Nanobody design against BolA-like protein 3

The target was BolA-like protein 3 from Arthropoda, possibly a single domain of it: MLTIVLKNFVLLFQLWRNSYHVFRSVSQITTKPETRISDILRREFPKATEIVVNDISGGCGAMFEIHLKAEEFNGLNTVKQHMKVNDVLKNEIKDMHGIRIYTQPVVPSK

Starting nanobody (both chains are numbered sequentially, without antibody numbering): QVQLVESGGGLVQAGGSLRLSCAASGSSVSTSTVGWYRQAPGKQRELVAAIKPDGGTKYADSVKGRFTISRDNAKNTVYLQMNSLKPGDTAVYYCNLKDDTEYPLEIYWGQGTQVTVSS

Predicted starting complex, target first:
């Protein structure tokens, strides 16, 4: 009886604690938008050599500037580079008032 | 700073018409791709109509023949004329401006205007 009650209490505590840890990991939701955007860019551009994400709205999370240098841009014109970043971030951009995106290939186009 | 101000939303009966306006400041609608997007509750935001700098237009299939996007460069304003409105057109309508004519890429959103079509 007591062992079963303790196991159930530990399981409930563990589920509660796991929900808290998932919330902390997934509350990378409460993480600053710069970090979330940076993580998306690092994941989607694994050959990036420079990722800079700045909040240019004084910390309000409304306006951002991005600098992204990546091998994935090699051989692409600037419009195509911008399209790749826009497609990757479209769900984040729709919640902003504005964004500036600077892209650069690692090996310049001829 | 670039700002997009939507207006002209409201409540309208099915079969009615509305004209939405998107007034831009700090950027030019003549050199940008300007579009209207809409989002209904529980749905993803979808493109409704867009106008390119060269005057080319795009429309979602669900609005073709009923909605018309237009641009007044002198007023720096883009319009969406919505005719034959249906309850399924009920959504928040957002203006989007994308300027890719100069480095860097710049993208801006308006705050949105509510359109409600009652049956």
């Amino acid at each position: 009886m007591l062992t079963i009650v303790l196991k159930n209490f530990v399981l409930l505590f563990q589920l509660w604690r796991n929900s808290y840890h998932v919330f902390r990991s997934v509350s990378q939701i409460t993480t600053k938008p710069e970090t979330r955007i940076s993580d998306i860019l690092r994941r989607e551009f694994p050959k990036a050599t420079e990722i800079v994400v700045n909040d240019i709205s004084g910390g309000c999370g409304a306006m951002f500037e991005i600098h992204l240098k990546a091998e994935e841009f090699n051989g692409l014109n600037t419009v195509k580079q911008h399209m790749k970043v826009n497609d990757v971030l479209k769900n984040e951009i729709k919640d902003m008032h504005g964004i500036r995106i600077y892209t650069q290939p690692v090996v310049p186009s001829k | 700073q670039v700002q997009l101000v939507e207006s002209g939303g409201g409540l309208v009966q099915a079969g009615g018409s509305l004209r939405l306006s998107c007034a831009a400041s700090g950027s030019s609608v003549s050199t940008s791709t300007v579009g209207w997007y809409r989002q209904a509750p529980g749905k993803q935001r979808e493109l409704v109509a867009a106008i390119k700098p060269d005057g080319g237009t795009k429309y979602a299939d669900s609005v073709k023949g009923r909605f018309t996007i237009s641009r007044d460069n002198a007023k720096n304003t883009v319009y969406l004329q919505m005719n034959s409105l249906k309850p399924g057109d009920t959504a928040v309508y957002y203006c989007n401006l994308k300027d890719d004519t100069e480095y860097p890429l710049e993208i801006y959103w308006g705050q949105g205007t509510q359109v409600t079509v009652s049956s």

All structures and effects on binding were predicted by computation, not measured.

Trial 1. Asp100 to Glu and Tyr108 to Pro, both in CDR3, gave much lower predicted affinity than the starting sequence. Asp100 had hydrogen-bonded to target His82, and Tyr108 had rested against target Met63 and Gly98. The variant could not be placed reliably. Proline lacks a backbone NH and may have distorted the neighboring strand pairing, but the two replacements could not be separated.

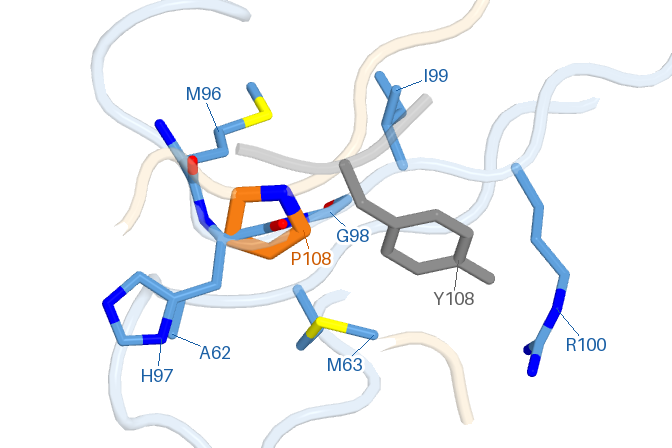
Tyr108 to Pro, overlaid on the earlier pose near target Met63 and Gly98, with the old side chain gray, the new one orange and target residues blue. Only one of the repeated predictions is pictured each time, with dashes for its possible hydrogen bonds; the description keeps to bonds found in a majority of the models.

Trial 2. Leu105 to Val, in CDR3, was expected to reduce affinity greatly. Leu105 had lain against target His82 and Ile101 and paired with the Ile101 backbone. No dependable binding mode emerged with valine, whose shorter, β-branched side chain may have fitted poorly between the target's helix and strand.

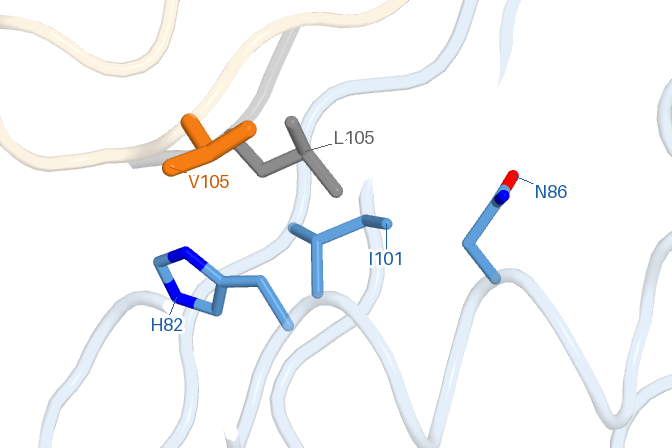
Leu105 to Val beside target His82, Asn86 and Ile101.

Trial 3. With Pro104 to Ile and Tyr108 to Arg in CDR3, predicted affinity decreased. Ile104 kept proline's contacts with target Arg100 and Tyr102. Arg108 still touched target Met63 and Gly98 but brought a positive charge near target Arg100, a possible source of repulsion. The binder's Glu102 gained a backbone hydrogen bond to target Thr78, while its Tyr103 lost contact with target Tyr102.

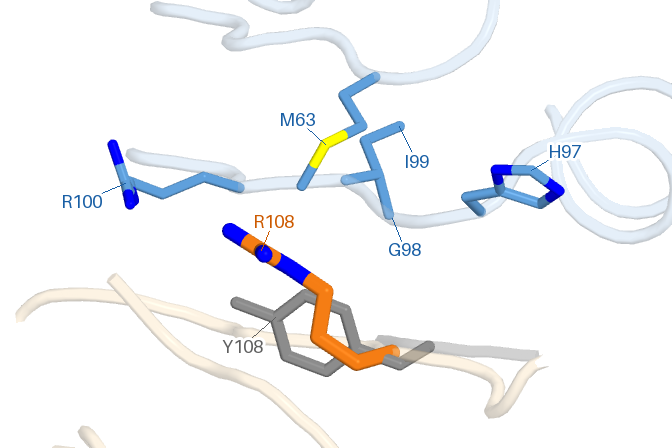
Tyr108 to Arg near target Met63, Gly98 and Arg100.

Trial 4. Ile107 to Leu, in CDR3, underperformed by a wide margin in silico. Ile107 had nestled against target Ile93 and Ile99 and paired with the Ile99 backbone. The variant's placement was uncertain. Since leucine has the same size and similar hydrophobicity, side-chain shape probably mattered here.

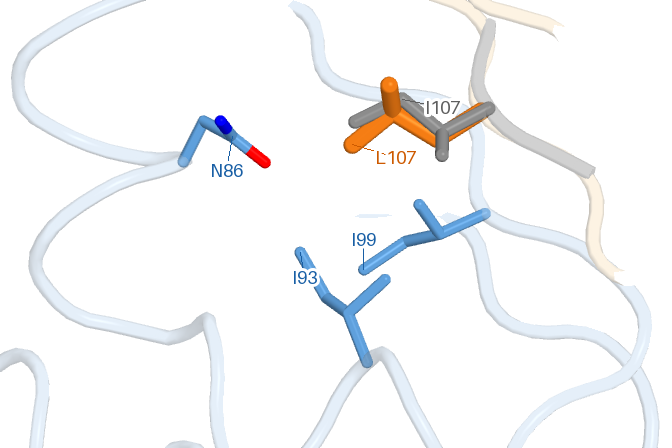
Ile107 to Leu among target Asn86, Ile93 and Ile99.

Trial 5. Predicted affinity was far lower for Asp100 to Asn with Leu105 to Ala. Both original side chains had touched target His82, and the variant gave no trustworthy complex. Asparagine removed a charge and alanine removed most of a hydrophobic side chain, so either could have been responsible.

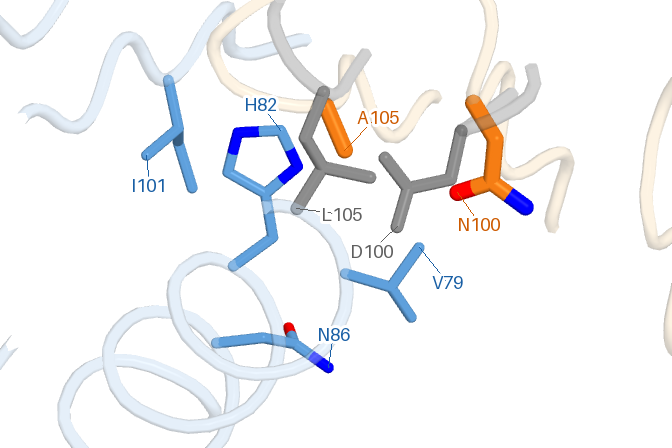
Leu105 to Ala and Asp100 to Asn, overlaid on the earlier pose near target Val79, His82 and Ile101.

Trial 6. Leu105 to Met with Tyr108 to Gln sharply decreased predicted affinity, and the binding mode was unresolved. Flexible methionine may have been a poor substitute for leucine against target His82 and Ile101, while glutamine offered no ring to cover target Met63 and Gly98.

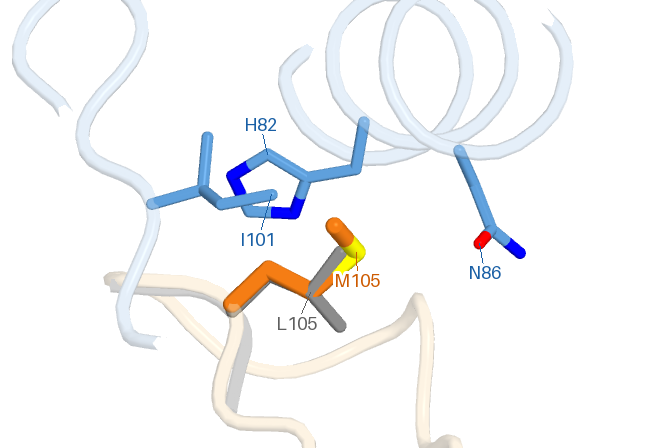
Leu105 to Met beside target His82, Asn86 and Ile101.

Trial 7. Tyr103 to Phe and Leu105 to Lys, both in CDR3, were together expected to reduce affinity substantially. Tyr103 had contacted target Tyr102 and Thr103 and hydrogen-bonded to the Thr103 backbone. The variant had no reliable placement. Phenylalanine lacks tyrosine's hydroxyl, and lysine would have carried a charge toward hydrophobic target Ile101, both plausible costs.

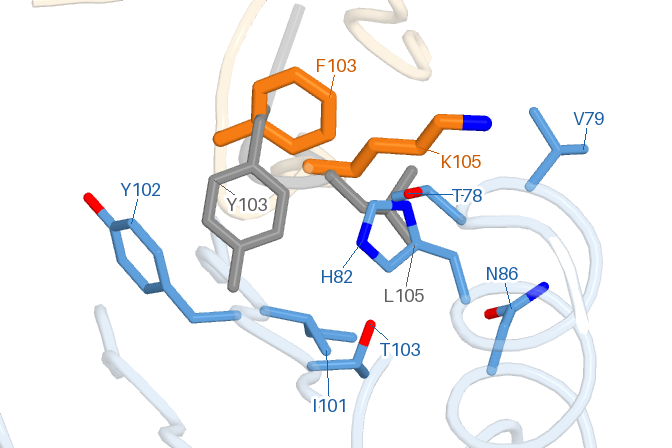
Leu105 to Lys and Tyr103 to Phe, overlaid on the earlier pose near target His82, Ile101, Tyr102 and Thr103.

Trial 8. The pair Asp100 to Trp and Leu105 to Arg strongly underperformed in silico. No credible complex was obtained. Both replacements put larger side chains where the originals had met target His82, so crowding or burial of the arginine's charge may have contributed.

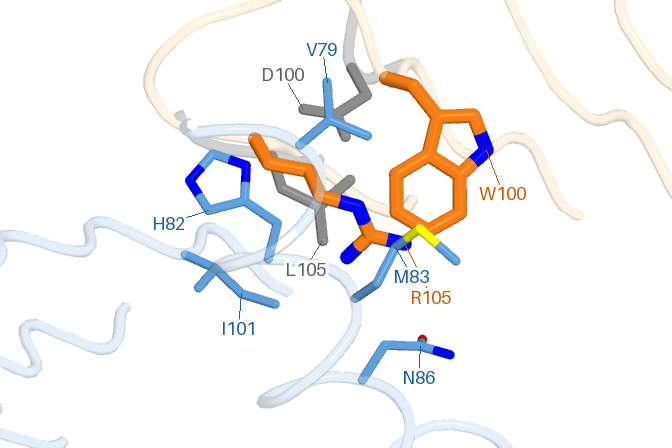
Leu105 to Arg and Asp100 to Trp near target Val79, His82 and Ile101.

Trial 9. For Asp100 to Val with Leu105 to Ile, predicted affinity was much lower, again without a dependable pose. Valine could not supply aspartate's side-chain hydrogen bond to target His82. Isoleucine introduced β-branching at 105, as valine had in trial 2, which may also have spoiled the fit. The starting design remained the parent sequence.

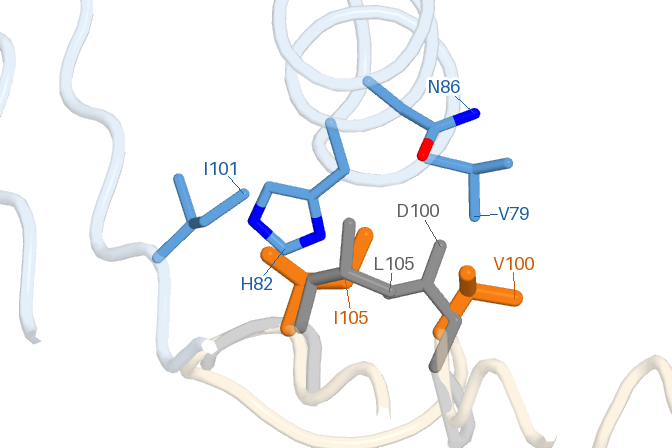
Leu105 to Ile and Asp100 to Val near target Val79, His82 and Ile101.

Trial 10. Thr33 to Lys in CDR1, with Glu102 to His in CDR3, increased predicted affinity. Position 33 had no persistent contact with the target before or after. Glu102 had none either, and His102 only grazed target Thr78 and His82. The binder's Asp100 exchanged its side-chain contacts with target His82 for a hydrogen bond from its own backbone. These shifts did not clearly explain the gain, and neither replacement was tested alone. Both were carried into the new parent sequence.

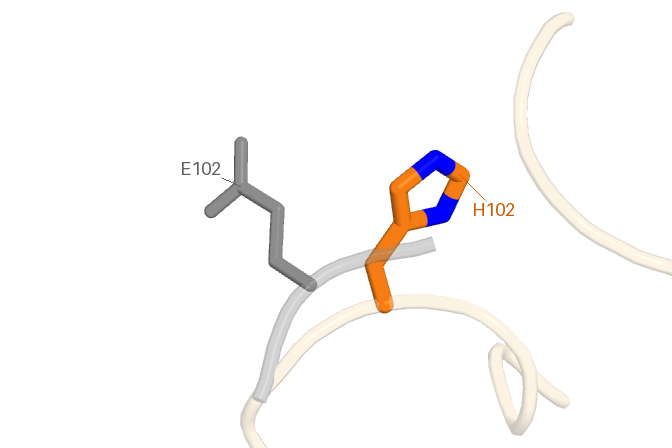
Glu102 to His, with the old binder overlaid on the new pose and no target residue close enough to draw.

Trial 11. Leu105 to Phe with Glu106 to Arg, in CDR3, was expected to reduce affinity severely. Leu105 had contacted target His82 and Ile101, and Glu106 had formed a salt bridge with target Arg100. The variant could not be positioned with confidence. Reversing the charge probably turned attraction into repulsion, although the bulkier Phe105 could also have contributed.

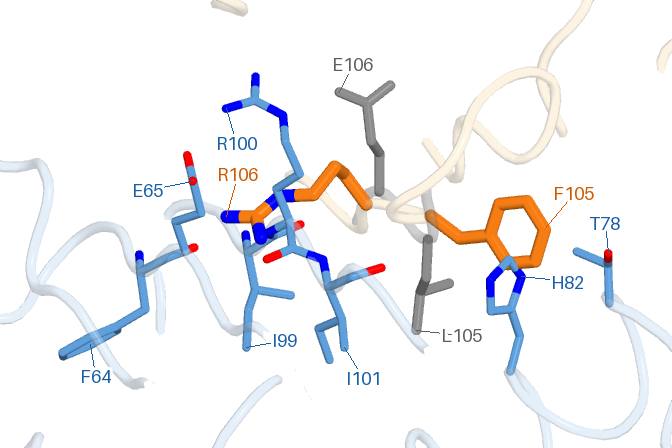
Leu105 to Phe and Glu106 to Arg, overlaid on the earlier pose near target His82, Arg100 and Ile101.

Trial 12. Asp100 to Glu with Tyr108 to Phe underperformed the parent sequence in silico. Glu100 retained the backbone hydrogen bond to target His82, and its longer side chain reached target Asn86 for another. Phe108 stayed against target Gly98 but lost target Met63. That loss may have outweighed the added bond, though the effects were not separated.

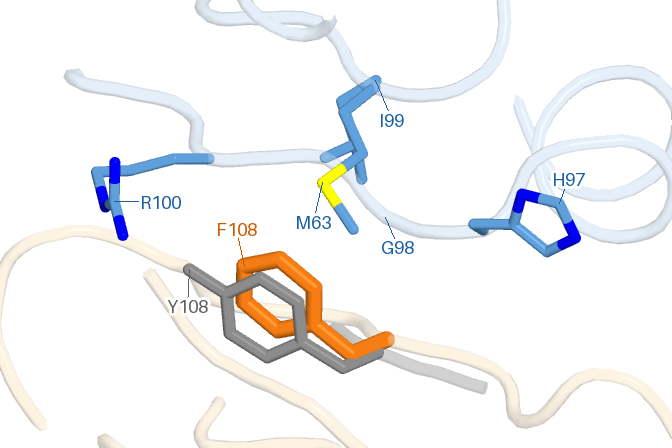
Tyr108 to Phe near target Met63, Gly98 and Arg100.

Trial 13. Predicted affinity decreased greatly with Tyr103 to Asp and Leu105 to Phe. Asp103 hydrogen-bonded to target His82 and still touched target Tyr102, but lost all contact with target Thr103, perhaps because it was too short. Phe105 kept its contact with target His82 and its backbone pairing and contact with target Ile101, and also reached target Asn86. The binder's Glu106 settled against target Arg100.

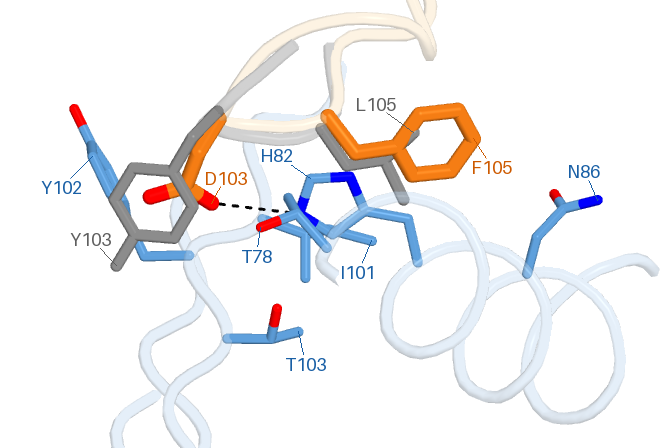
Leu105 to Phe and Tyr103 to Asp near target His82, Asn86, Tyr102 and Thr103.

Trial 14. Ile107 to Gln gave far lower predicted affinity. Gln107 preserved the backbone pairing with target Ile99 and still touched target Ile93, but no longer lay against Ile99. The binder's Glu106 gained contact with target Arg100. In this setting, the polar amide apparently gave up hydrophobic contact without finding a hydrogen-bond partner.

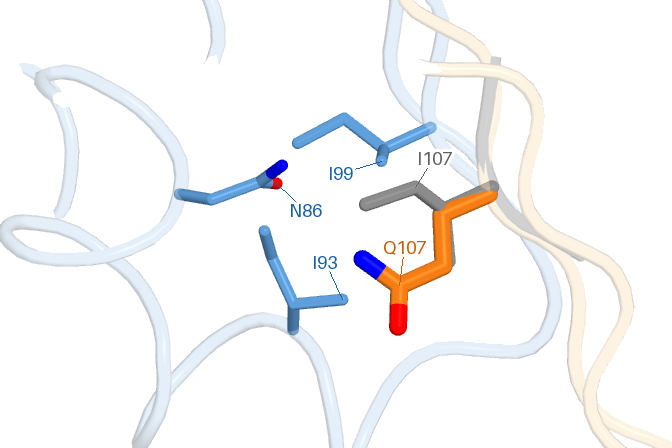
Ile107 to Gln among target Asn86, Ile93 and Ile99.

Trial 15. Ile107 to Asn was expected to reduce affinity markedly. The shorter amide lost the side-chain contacts with both target Ile93 and Ile99, leaving only the backbone pairing. The binder's framework Arg45 also lost its hydrogen bond to the backbone of target Lys94, although Glu106 gained contact with target Arg100. Leaving the hydrophobic patch uncovered was a likely cost.

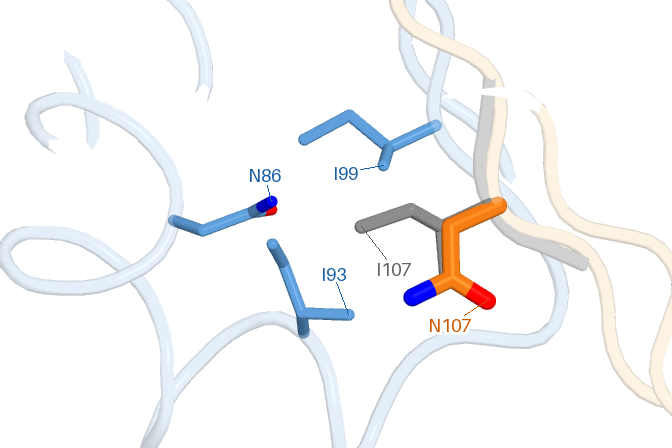
Ile107 to Asn among target Asn86, Ile93 and Ile99.

Trial 16. Leu105 to Phe, on its own, heavily underperformed in silico. The ring touched target His82 and Ile101 and extended to target Asn86, while the binder's Arg45 and Glu106 gained contact with target Lys94 and Arg100, respectively. However, the backbone hydrogen bonds from binder positions 100 and 105 to target His82 disappeared. The surrounding loop may not have accommodated the larger side chain. The trial 10 design remained the parent sequence.

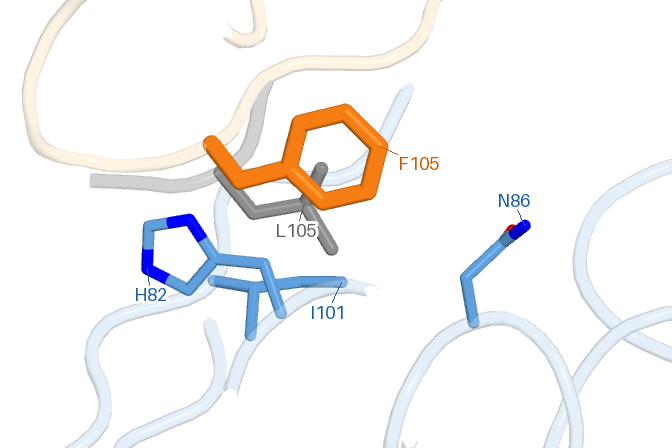
Leu105 to Phe beside target His82, Asn86 and Ile101.

Trial 17. With Tyr103 to Gln, predicted affinity was higher. Gln103 gave up contact with target Tyr102 but kept the contact with target Thr103 and the hydrogen bond to its backbone. It added hydrogen bonds to the target's His82 and Thr103 side chains and touched target Thr78, while the binder's Pro104 reached target Ile101. Able to both donate and accept hydrogen bonds, glutamine seemed to bridge helix and strand in a way the shorter Asp103 had not. This variant became the parent sequence.

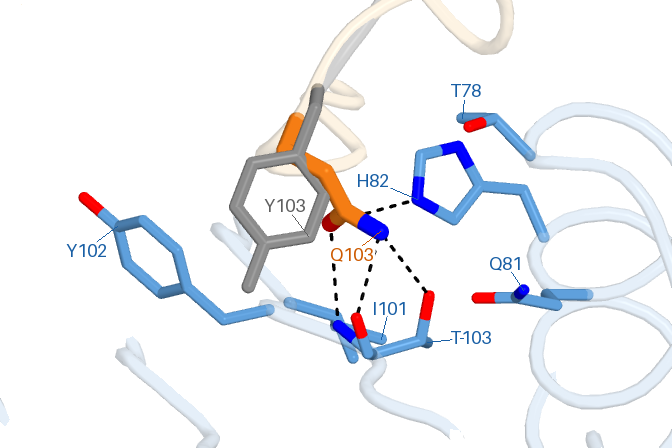
Tyr103 to Gln among target Thr78, His82, Tyr102 and Thr103.

Trial 18. Leu105 to Phe with Ile107 to Gln outperformed the parent sequence in silico. Both positions kept their backbone pairing. Phe105 added target Asn86 to its contacts with His82 and Ile101. Gln107 lost side-chain contact with target Ile99 but stayed against Ile93 and now hydrogen-bonded to Asn86, a partner it had lacked in trial 14. The binder's Asp100 traded its backbone bond to target His82 for a side-chain bond and lay against His82 and Val79. Binder Thr101 lost target Val79, and Gln103 lost its bond to the target Thr103 side chain. Each replacement alone had greatly lowered predicted affinity in the Tyr103 background, so the gain probably depended on their pairing around target Asn86, on Gln103, or on both. The two were carried into the parent sequence.

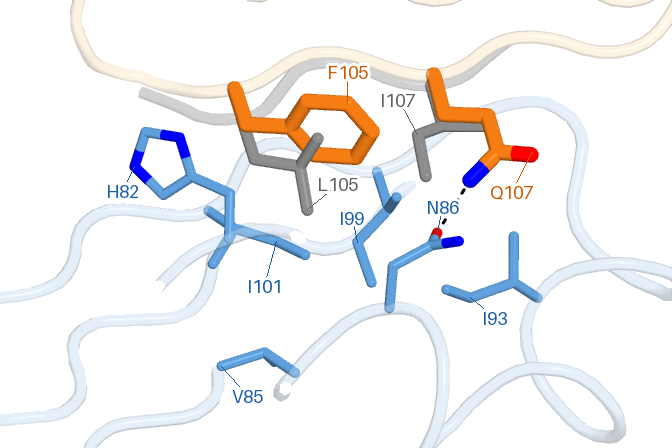
Leu105 to Phe and Ile107 to Gln near target His82, Asn86, Ile93, Ile99 and Ile101.

Trial 19. Thr31 to Ile in CDR1, with Gln103 to Tyr, produced a large decrease in predicted affinity. Position 31 made no lasting target contact in either form. Like glutamine, Tyr103 touched target His82 and Tyr102 and bonded to the target Thr103 backbone, and it also reached target Thr78, but the hydrogen bond to His82 was gone. The binder's Asp100 lost its contacts with target Val79 and His82, while its Gln1 gained contact with target Met63. Together with trial 17, this suggested a cost from disrupting the bonds around His82, although Ile31 could not be ruled out.

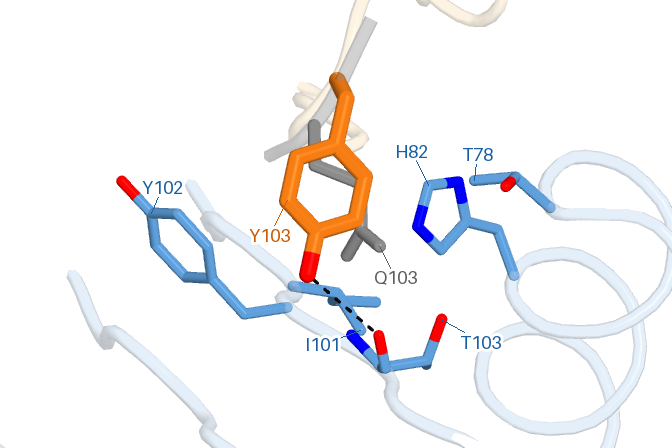
Gln103 to Tyr among target Thr78, His82, Tyr102 and Thr103.

The best design was that of trial 18, carrying Thr33 to Lys, Glu102 to His, Tyr103 to Gln, Leu105 to Phe and Ile107 to Gln. Its interface was modelled with confidence, and its predicted affinity was much higher than that of the starting nanobody.

Final sequence: QVQLVESGGGLVQAGGSLRLSCAASGSSVSTSKVGWYRQAPGKQRELVAAIKPDGGTKYADSVKGRFTISRDNAKNTVYLQMNSLKPGDTAVYYCNLKDDTHQPFEQYWGQGTQVTVSS

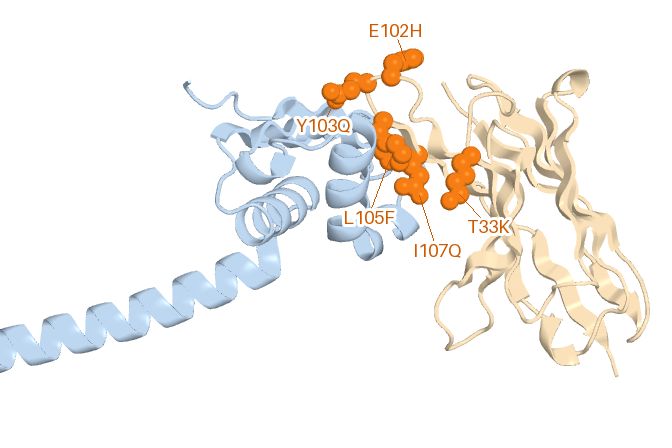
The whole final complex, with the target pale blue, the binder pale orange and side chains that differ from the start as orange spheres.

For this target, the predictions favor a CDR3 that runs along the target's strand, with binder positions 105, 107 and 109 pairing through their backbones with target Ile101, Ile99 and His97. On the helical side, they favor hydrogen-bonding side chains around target His82: Asp at 100 and Gln at 103, which also reaches the target Thr103 backbone. Positions 105 and 107 are best chosen together. Leu and Ile suited the nonpolar surfaces of target Ile101, Ile99 and Ile93, while Phe and Gln, both engaging target Asn86, did better as a pair in the presence of Gln103.

The favored design also keeps Pro104 against target Arg100, Ile101 and Tyr102, acidic Glu106 opposite target Arg100, and Tyr108 over target Met63 and Gly98. Framework Arg45 and Trp109 hold the region around target Lys94. Lys33 and His102 were favored jointly, without a clear structural reason.

The predictions disfavor Val at 105, Leu or Asn at 107, and either Phe105 or Gln107 alone in the Tyr103 background. On weaker evidence from paired replacements, they also argue against positive charge near target Arg100, charged or very small side chains at 105, and replacing Asp100 or Tyr108.